Antibody Fv variants against the protein F1RD40

Target (UniProt F1RD40): FNISVQSGYEAISQELCVVTCLKDLTSVVDIKTSSRPAMIGSLTDGSTETFWESGDEDKNKTKSITISCVKGINASYVSVHVDNSRDIGNKVTSMIFLCGKAVEDLCRIKQIDLDSRHMGWVTSELPGGDHHVIKIELKGPENTLRVRQVKVLGWKEGESIKIAGQISASVAQQKNCEA

Starting Fv: VH: QVQLVQSGAEVKKPGASVKVSCKASGYTFTSYDIHWVRQATGQGLEWMGWMNPYSGDTYYAQKFQGRVTMTRNTSISTAYMELSSLRSEDTAVYYCAREGFEFPYFDYWGQGTTVTVSS VL: QSVLTQPPSVSAAPGQKVTISCSGSSSNIGDRHVHWYQQLPGTAPKLLIYDNNKRPSGIPDRFSGSKSGTSATLGITGLQTGDEADYYCGTWDSSLSRGVVFGGGTKLTVL

Backbone model:
Amino acid sequence: FNISVQSGYEAISQELCVVTCLKDLTSVVDIKTSSRPAMIGSLTDGSTETFWESGDEDKNKTKSITISCVKGINASYVSVHVDNSRDIGNKVTSMIFLCGKAVEDLCRIKQIDLDSRHMGWVTSELPGGDHHVIKIELKGPENTLRVRQVKVLGWKEGESIKIAGQISASVAQQKNCEA
Amino acid sequence: QVQLVQSGAEVKKPGASVKVSCKASGYTFTSYDIHWVRQATGQGLEWMGWMNPYSGDTYYAQKFQGRVTMTRNTSISTAYMELSSLRSEDTAVYYCAREGFEFPYFDYWGQGTTVTVSS
Amino acid sequence: QSVLTQPPSVSAAPGQKVTISCSGSSSNIGDRHVHWYQQLPGTAPKLLIYDNNKRPSGIPDRFSGSKSGTSATLGITGLQTGDEADYYCGTWDSSLSRGVVFGGGTKLTVL
Repeated sequence: FNISVQSGYEAISQELCVVTCLKDLTSVVDIKTSSRPAMIGSLTDGSTETFWESGDEDKNKTKSITISCVKGINASYVSVHVDNSRDIGNKVTSMIFLCGKAVEDLCRIKQIDLDSRHMGWVTSELPGGDHHVIKIELKGPENTLRVRQVKVLGWKEGESIKIAGQISASVAQQKNCEA
Repeated sequence: QVQLVQSGAEVKKPGASVKVSCKASGYTFTSYDIHWVRQATGQGLEWMGWMNPYSGDTYYAQKFQGRVTMTRNTSISTAYMELSSLRSEDTAVYYCAREGFEFPYFDYWGQGTTVTVSS
Repeated sequence: QSVLTQPPSVSAAPGQKVTISCSGSSSNIGDRHVHWYQQLPGTAPKLLIYDNNKRPSGIPDRFSGSKSGTSATLGITGLQTGDEADYYCGTWDSSLSRGVVFGGGTKLTVL
């Protein structure tokens, strides 16, 4: 069996409703990196064989991936794939997840530390509300680091609201129908 | 409004040192790196290095390694560039420039400080 | 020799269009954003275009930028006599740990 596929869905291992209500929104969000913008396509191409590698234009600034959502896009989870077993000179050993309304108003929501041989997805649930920006700060022991995929899961207003409303309304309607 | 105001013109003899200041206002000084760029008369722009005002970390272009020192005083929002062992080839206008938020582009520049090295 | 190559000069009449090229390599333009600076006579450089094609507030849309492969292009339409200046491309270069590199500059003359 494939542990990578299972790990990619860890944060959404909830009931069938959660899985069926969430969509891969990666293609409809704006993704920026702190360096080497020409490599951003490797983060969203669906392949863990390609990578974004941080560039020396980061200098001593924190290396990061920033995700921006337009109105109507509601991110619920963000997942990041790293492979420290292959990227031995470019390891990621810590991720800090932040979100907020704008890049200047971010609040830290979670830190996840990874061992030096981690391979797979790292997933953070995002708080509900009106955040439009998600930032992932990346740390490792080397001067550069690699990330192999990013995915954003969530819902679009109009369609996802109906599904989320159906879950809530279905609980209420189930009570009514049973009564 | 962002401003970078540099110290006045300097005349120096060969072998001396010069220290140019760059006072920042209108933004959080420690949040943006400062770069130094010089330009000899009739010539192009020559990058000298960067300094992170928060940490004090620096990086100097290889041409200036061993002769340049970039520092700051965060309590007065001021960056400094000191160039030692001056030669006539160091005659130039020296600029400080603020790095943009995410990438190393220069969104604001000081007015420039003319340094003349002559005997 | 500049790491980034620009033509030393270009000229055109008022109202016309010019382009200014900036040629680099995979260690700079190929992997990084390109920025453009305008230097009017006797003044400090000013940011004109950042991140290949974005304009800061106050820069009119007759200034445009593009990037393809290891080359970048600044376009100026509707030339005005006030556009007479030196124009520099700049980017980050990782070869030999150089940091920021500039083109040699292009003098625009409006005749």

The site combined an acidic pair, target Asp56 and Glu57, with several lysines and the nonpolar Pro37 and Val103. Initially, light-chain Arg32 and Trp92 met the acidic pair, while heavy-chain Asp33, Glu99 and Glu102 paired with target lysines. Numbering is sequential along each chain. All structures and binding effects came from computer modelling, and none was measured. Each step was compared with the best design so far, called the parent sequence.

Step 1, light-chain Asp51 to Asn, was predicted to weaken binding greatly. This CDR-L2 residue had no consistent target contact, yet the variant could not be placed reliably. Its charge may have mattered near the target's lysines, but the contacts did not explain the result.

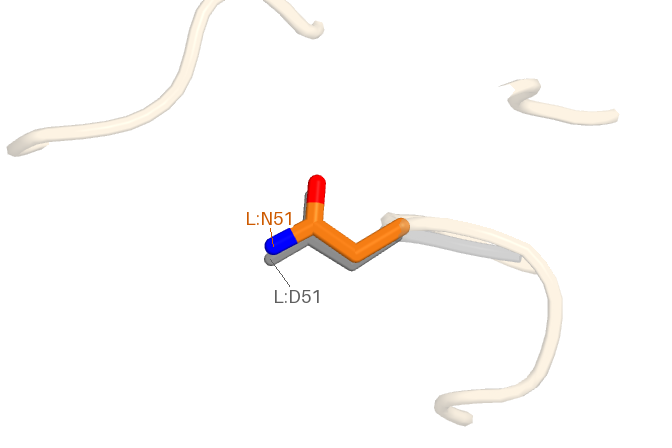
Light-chain Asp51 to Asn, with the parent overlaid on the new pose (old side chain gray, new orange; target residues, elsewhere blue, are too distant to appear). In every panel, a dashed line is a polar contact in that particular model; a bond that most other predictions lack is treated as absent in the text.

Step 2 combined heavy-chain Glu102 to Gln, light-chain Asp31 to Met and light-chain His33 to Phe, and predicted binding was sharply reduced. Glu102 had formed a salt bridge with target Lys32, Asp31 had grazed target Arg36 through Ala38, and His33 had rested against target Pro37. No dependable binding mode remained. Removing negative charge was a possible cause, though no single edit could be blamed.

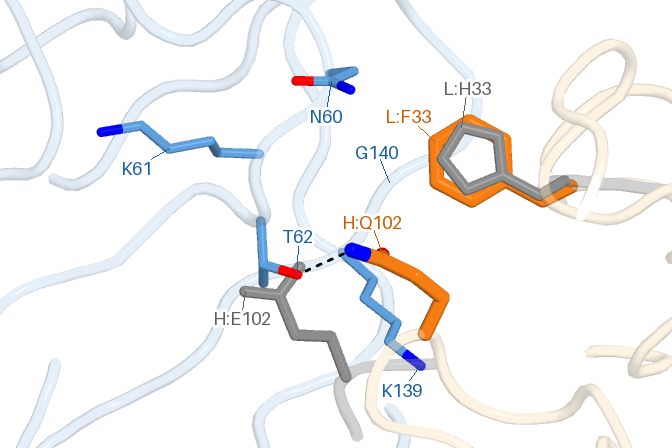
Heavy-chain Glu102 to Gln and light-chain His33 to Phe, with the parent overlaid on the new pose near target Asn60, Lys61 and Lys139.

Step 3, light-chain Trp92 to Phe, was expected to hurt binding badly. This CDR-L3 tryptophan had hydrogen-bonded to target Asp56 and lain against target Asp56, Glu57 and Lys59. Phenylalanine's ring is smaller and lacks a hydrogen-bond donor, which may explain why the complex became uncertain.

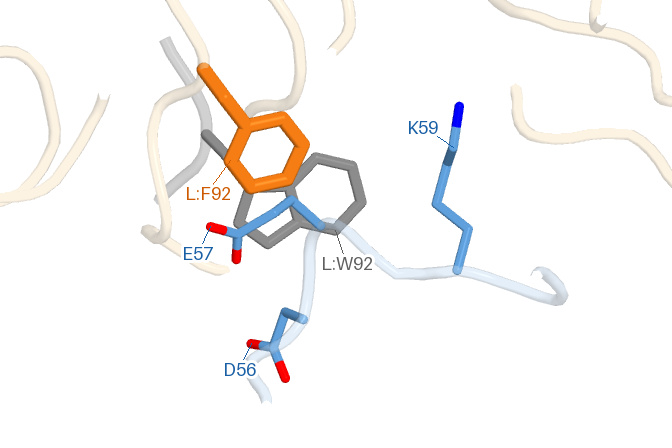
Light-chain Trp92 to Phe, beside target Asp56, Glu57 and Lys59.

In step 4, light-chain Trp92 to Tyr also greatly reduced predicted binding, leaving no reliable placement. Tyrosine can donate a hydrogen bond, so a polar aromatic ring seemed insufficient. The indole's breadth and geometry probably mattered.

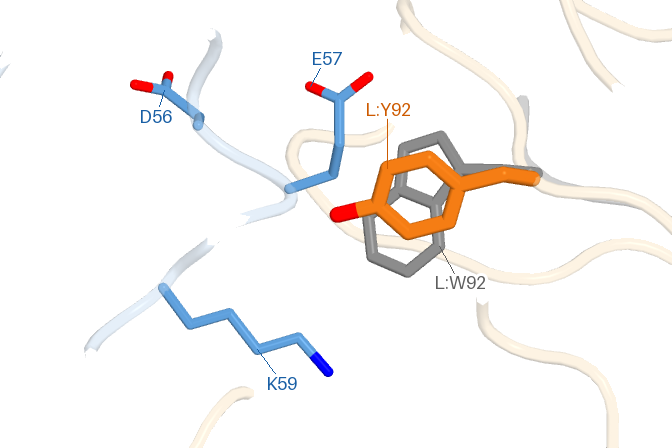
Light-chain Trp92 to Tyr, with the parent overlaid on the new pose near target Asp56, Glu57 and Lys59.

Step 5 paired heavy-chain Glu102 to His with light-chain Arg32 to His and was predicted to weaken binding severely. The glutamate had formed a salt bridge with target Lys32, and the arginine with target Asp56 and Glu57. Mostly neutral histidine would replace either poorly. The Fv's position became doubtful, and the edits' effects could not be separated.

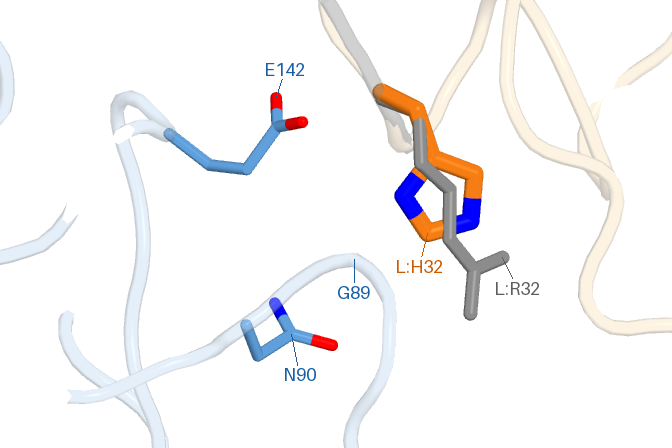
Light-chain Arg32 to His, with the parent overlaid on the new pose near target Gly89, Asn90 and Glu142.

With heavy-chain Glu102 to Asp, light-chain His33 to Tyr and light-chain Arg98 to Ser in step 6, predicted binding was improved. The shorter Asp102 lost the salt bridge and only brushed target Lys32 and Ser34, while Tyr33 kept the contact with target Pro37. Arg98 had lacked a steady partner, whereas Ser98 sat against target Asp56 and hydrogen-bonded to it. That bond may have contributed, but no edit was tested alone. All three entered the parent sequence.

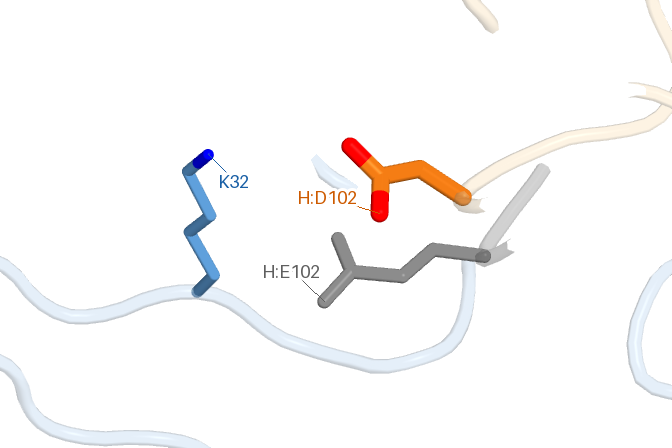
Heavy-chain Glu102 to Asp, beside target Lys32.

Step 7, light-chain Arg32 to Met, reduced predicted binding. Methionine still touched target Glu57 and removed a like-charge encounter with target Arg36, but gave up the salt bridges to the acidic pair. Heavy-chain contacts also shifted, with Asp57 leaving target Asn60 and Asp102 reaching target Lys135. At this CDR-L1 position, the attraction apparently outweighed the repulsion.

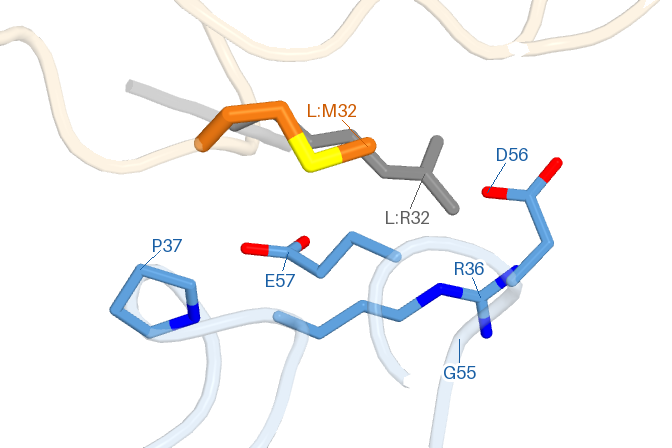
Light-chain Arg32 to Met, among target Arg36, Asp56 and Glu57.

Light-chain Ser94 to Arg, in step 8, was expected to hurt binding considerably. The serine had made only glancing contact with target Asp56. Despite its complementary charge, arginine yielded no trustworthy complex, perhaps because it was too bulky for this part of CDR-L3.

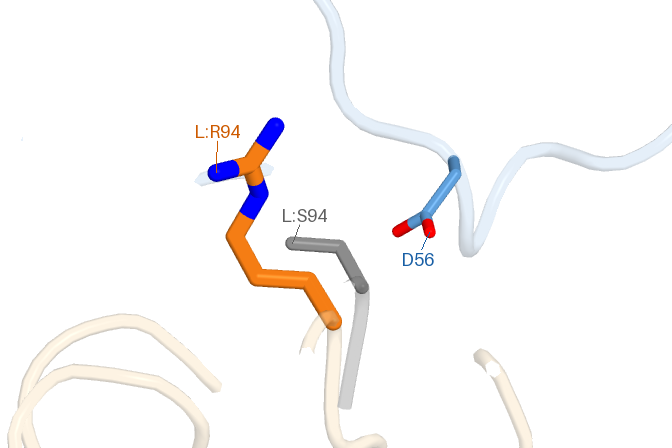
Light-chain Ser94 to Arg, beside target Asp56.

Step 9, light-chain Arg32 to Lys, was predicted to strengthen binding. Lysine kept the salt bridges to target Asp56 and Glu57 and remained near target Arg36. Elsewhere, heavy-chain Asp102 paired with target Lys135, and light-chain Tyr33 and Asp51 met target Lys32, while heavy-chain Asp57, Phe103 and Pro104 lost some packing. The smaller charged group may have let the Fv settle more favorably. The edit joined the parent sequence.

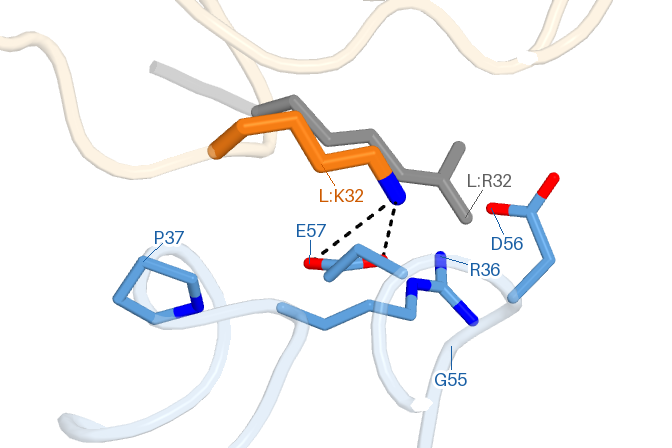
Light-chain Arg32 to Lys, among target Arg36, Asp56 and Glu57.

Step 10, heavy-chain Phe101 to Trp, left predicted binding essentially unchanged. Either CDR-H3 ring leaned on target Val103, and light-chain Asp51 lost its packing against target Lys32. The extra bulk seemed to add nothing, and the edit was not kept.

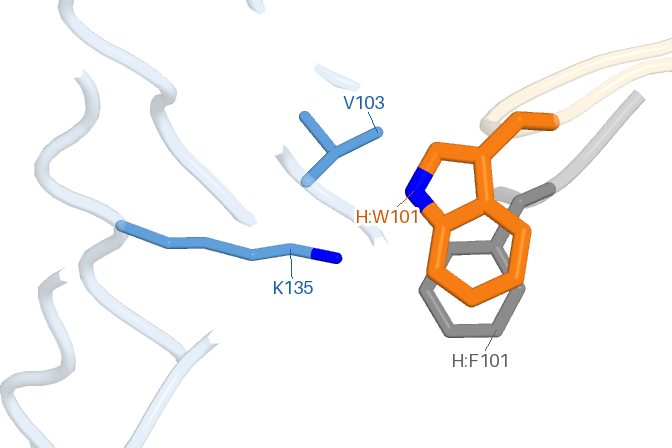
Heavy-chain Phe101 to Trp, beside target Val103 and Lys135.

In step 11, heavy-chain Phe103 to Tyr greatly improved predicted binding. Phenylalanine had rested against target Lys32, whereas tyrosine lay against target Ser34 and Glu57 and hydrogen-bonded to the latter. Heavy-chain Phe101 also gained a backbone hydrogen bond with target Lys32 and packing against target Lys32 and Thr66. The added hydroxyl plausibly anchored CDR-H3 in a better position. This variant became the parent sequence.

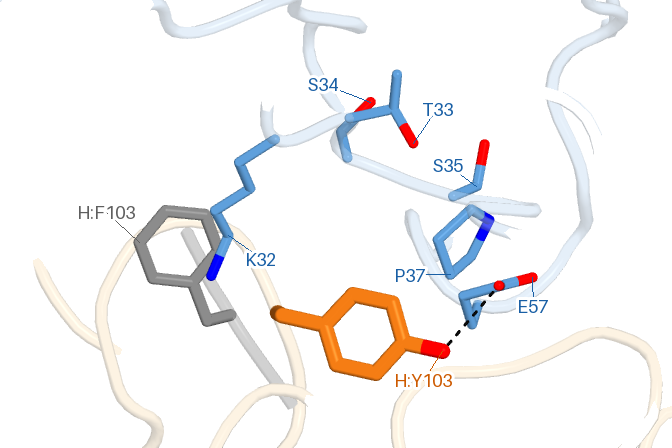
Heavy-chain Phe103 to Tyr, among target Lys32, Ser34, Pro37 and Glu57.

After heavy-chain Phe101 to Ile in step 12, predicted binding was about the same. Isoleucine kept the backbone bond with target Lys32 and the contact with target Val103, and it reached target Glu104. The ring's wider packing disappeared, as did the bond from heavy-chain Asp102 to target Ser64. An aromatic ring thus appeared dispensable, although the parent sequence retained Phe101.

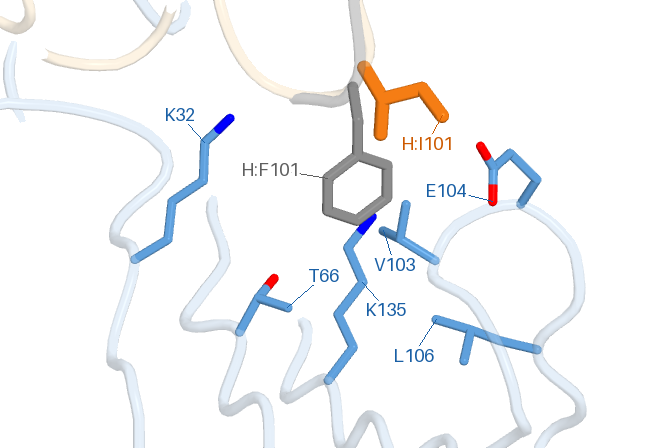
Heavy-chain Phe101 to Ile, among target Lys32, Thr66, Val103 and Glu104.

Step 13, heavy-chain Asp102 to Trp, was predicted to weaken binding greatly. Aspartate's hydrogen bond to target Ser64 and salt bridge with target Lys135 gave way to packing against target Thr66 and Val103. Neighboring heavy-chain Phe101 lost its hold on target Lys32 and Thr66, suggesting that the large ring displaced it besides sacrificing polar contacts.

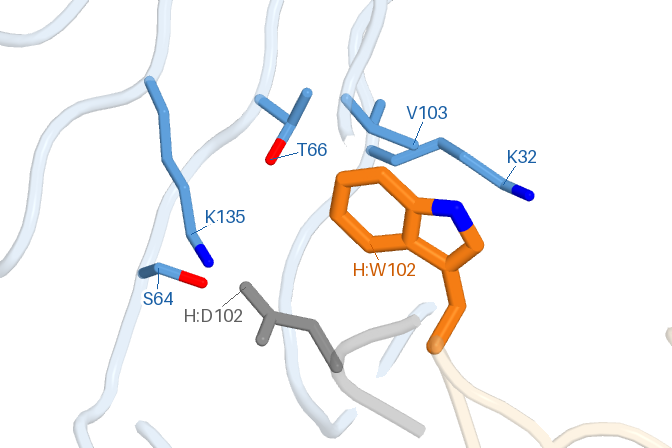
Heavy-chain Asp102 to Trp, among target Ser64, Thr66, Val103 and Lys135.

Step 14 combined heavy-chain Tyr103 to Leu, light-chain Tyr33 to Thr and light-chain Trp92 to Lys, and predicted binding fell steeply. These aromatics had supplied packing, along with hydrogen bonds to target Glu57, the target Thr33 backbone and target Asp56, respectively. Without them the Fv had no credible placement. Losing Trp92 might have sufficed, given steps 3 and 4, but the individual effects were unresolved.

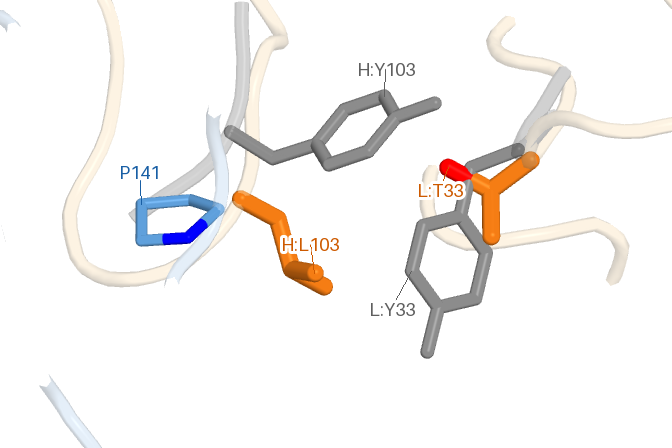
Heavy-chain Tyr103 to Leu and light-chain Tyr33 to Thr, with the parent overlaid on the new pose near target Pro141.

The step 11 variant ranked best overall, with a confidently modelled interface and far better predicted binding than the start. It carried heavy-chain Glu102 to Asp and Phe103 to Tyr, plus light-chain Arg32 to Lys, His33 to Tyr and Arg98 to Ser.

Final Fv: VH: QVQLVQSGAEVKKPGASVKVSCKASGYTFTSYDIHWVRQATGQGLEWMGWMNPYSGDTYYAQKFQGRVTMTRNTSISTAYMELSSLRSEDTAVYYCAREGFDYPYFDYWGQGTTVTVSS VL: QSVLTQPPSVSAAPGQKVTISCSGSSSNIGDKYVHWYQQLPGTAPKLLIYDNNKRPSGIPDRFSGSKSGTSATLGITGLQTGDEADYYCGTWDSSLSSGVVFGGGTKLTVL

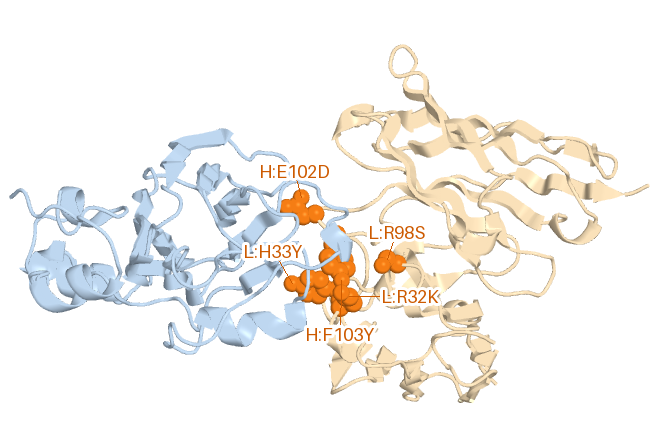
The whole final complex, with the target pale blue, the binder pale orange and side chains differing from the start as orange spheres.

The predictions favored surrounding target Asp56 and Glu57 with a positive charge at light-chain position 32, preferably lysine, tryptophan at light-chain 92 and tyrosine at heavy-chain 103, supported by small hydrogen-bonding residues at light-chain 94 and 98. They also favored acids facing the target's basic residues: light-chain Asp51 at target Lys32, light-chain Asp31 at target Arg36, heavy-chain Asp102 at target Lys135, and heavy-chain Asp33 and Glu99 at target Lys59, though not all were tested individually. Light-chain Tyr33 covered target Pro37, and heavy-chain 101 tolerated each hydrophobic residue tried against target Val103. The predictions argued against neutralizing light-chain 32 or 51, replacing light-chain Trp92, or putting bulky side chains at light-chain 94 or heavy-chain 102.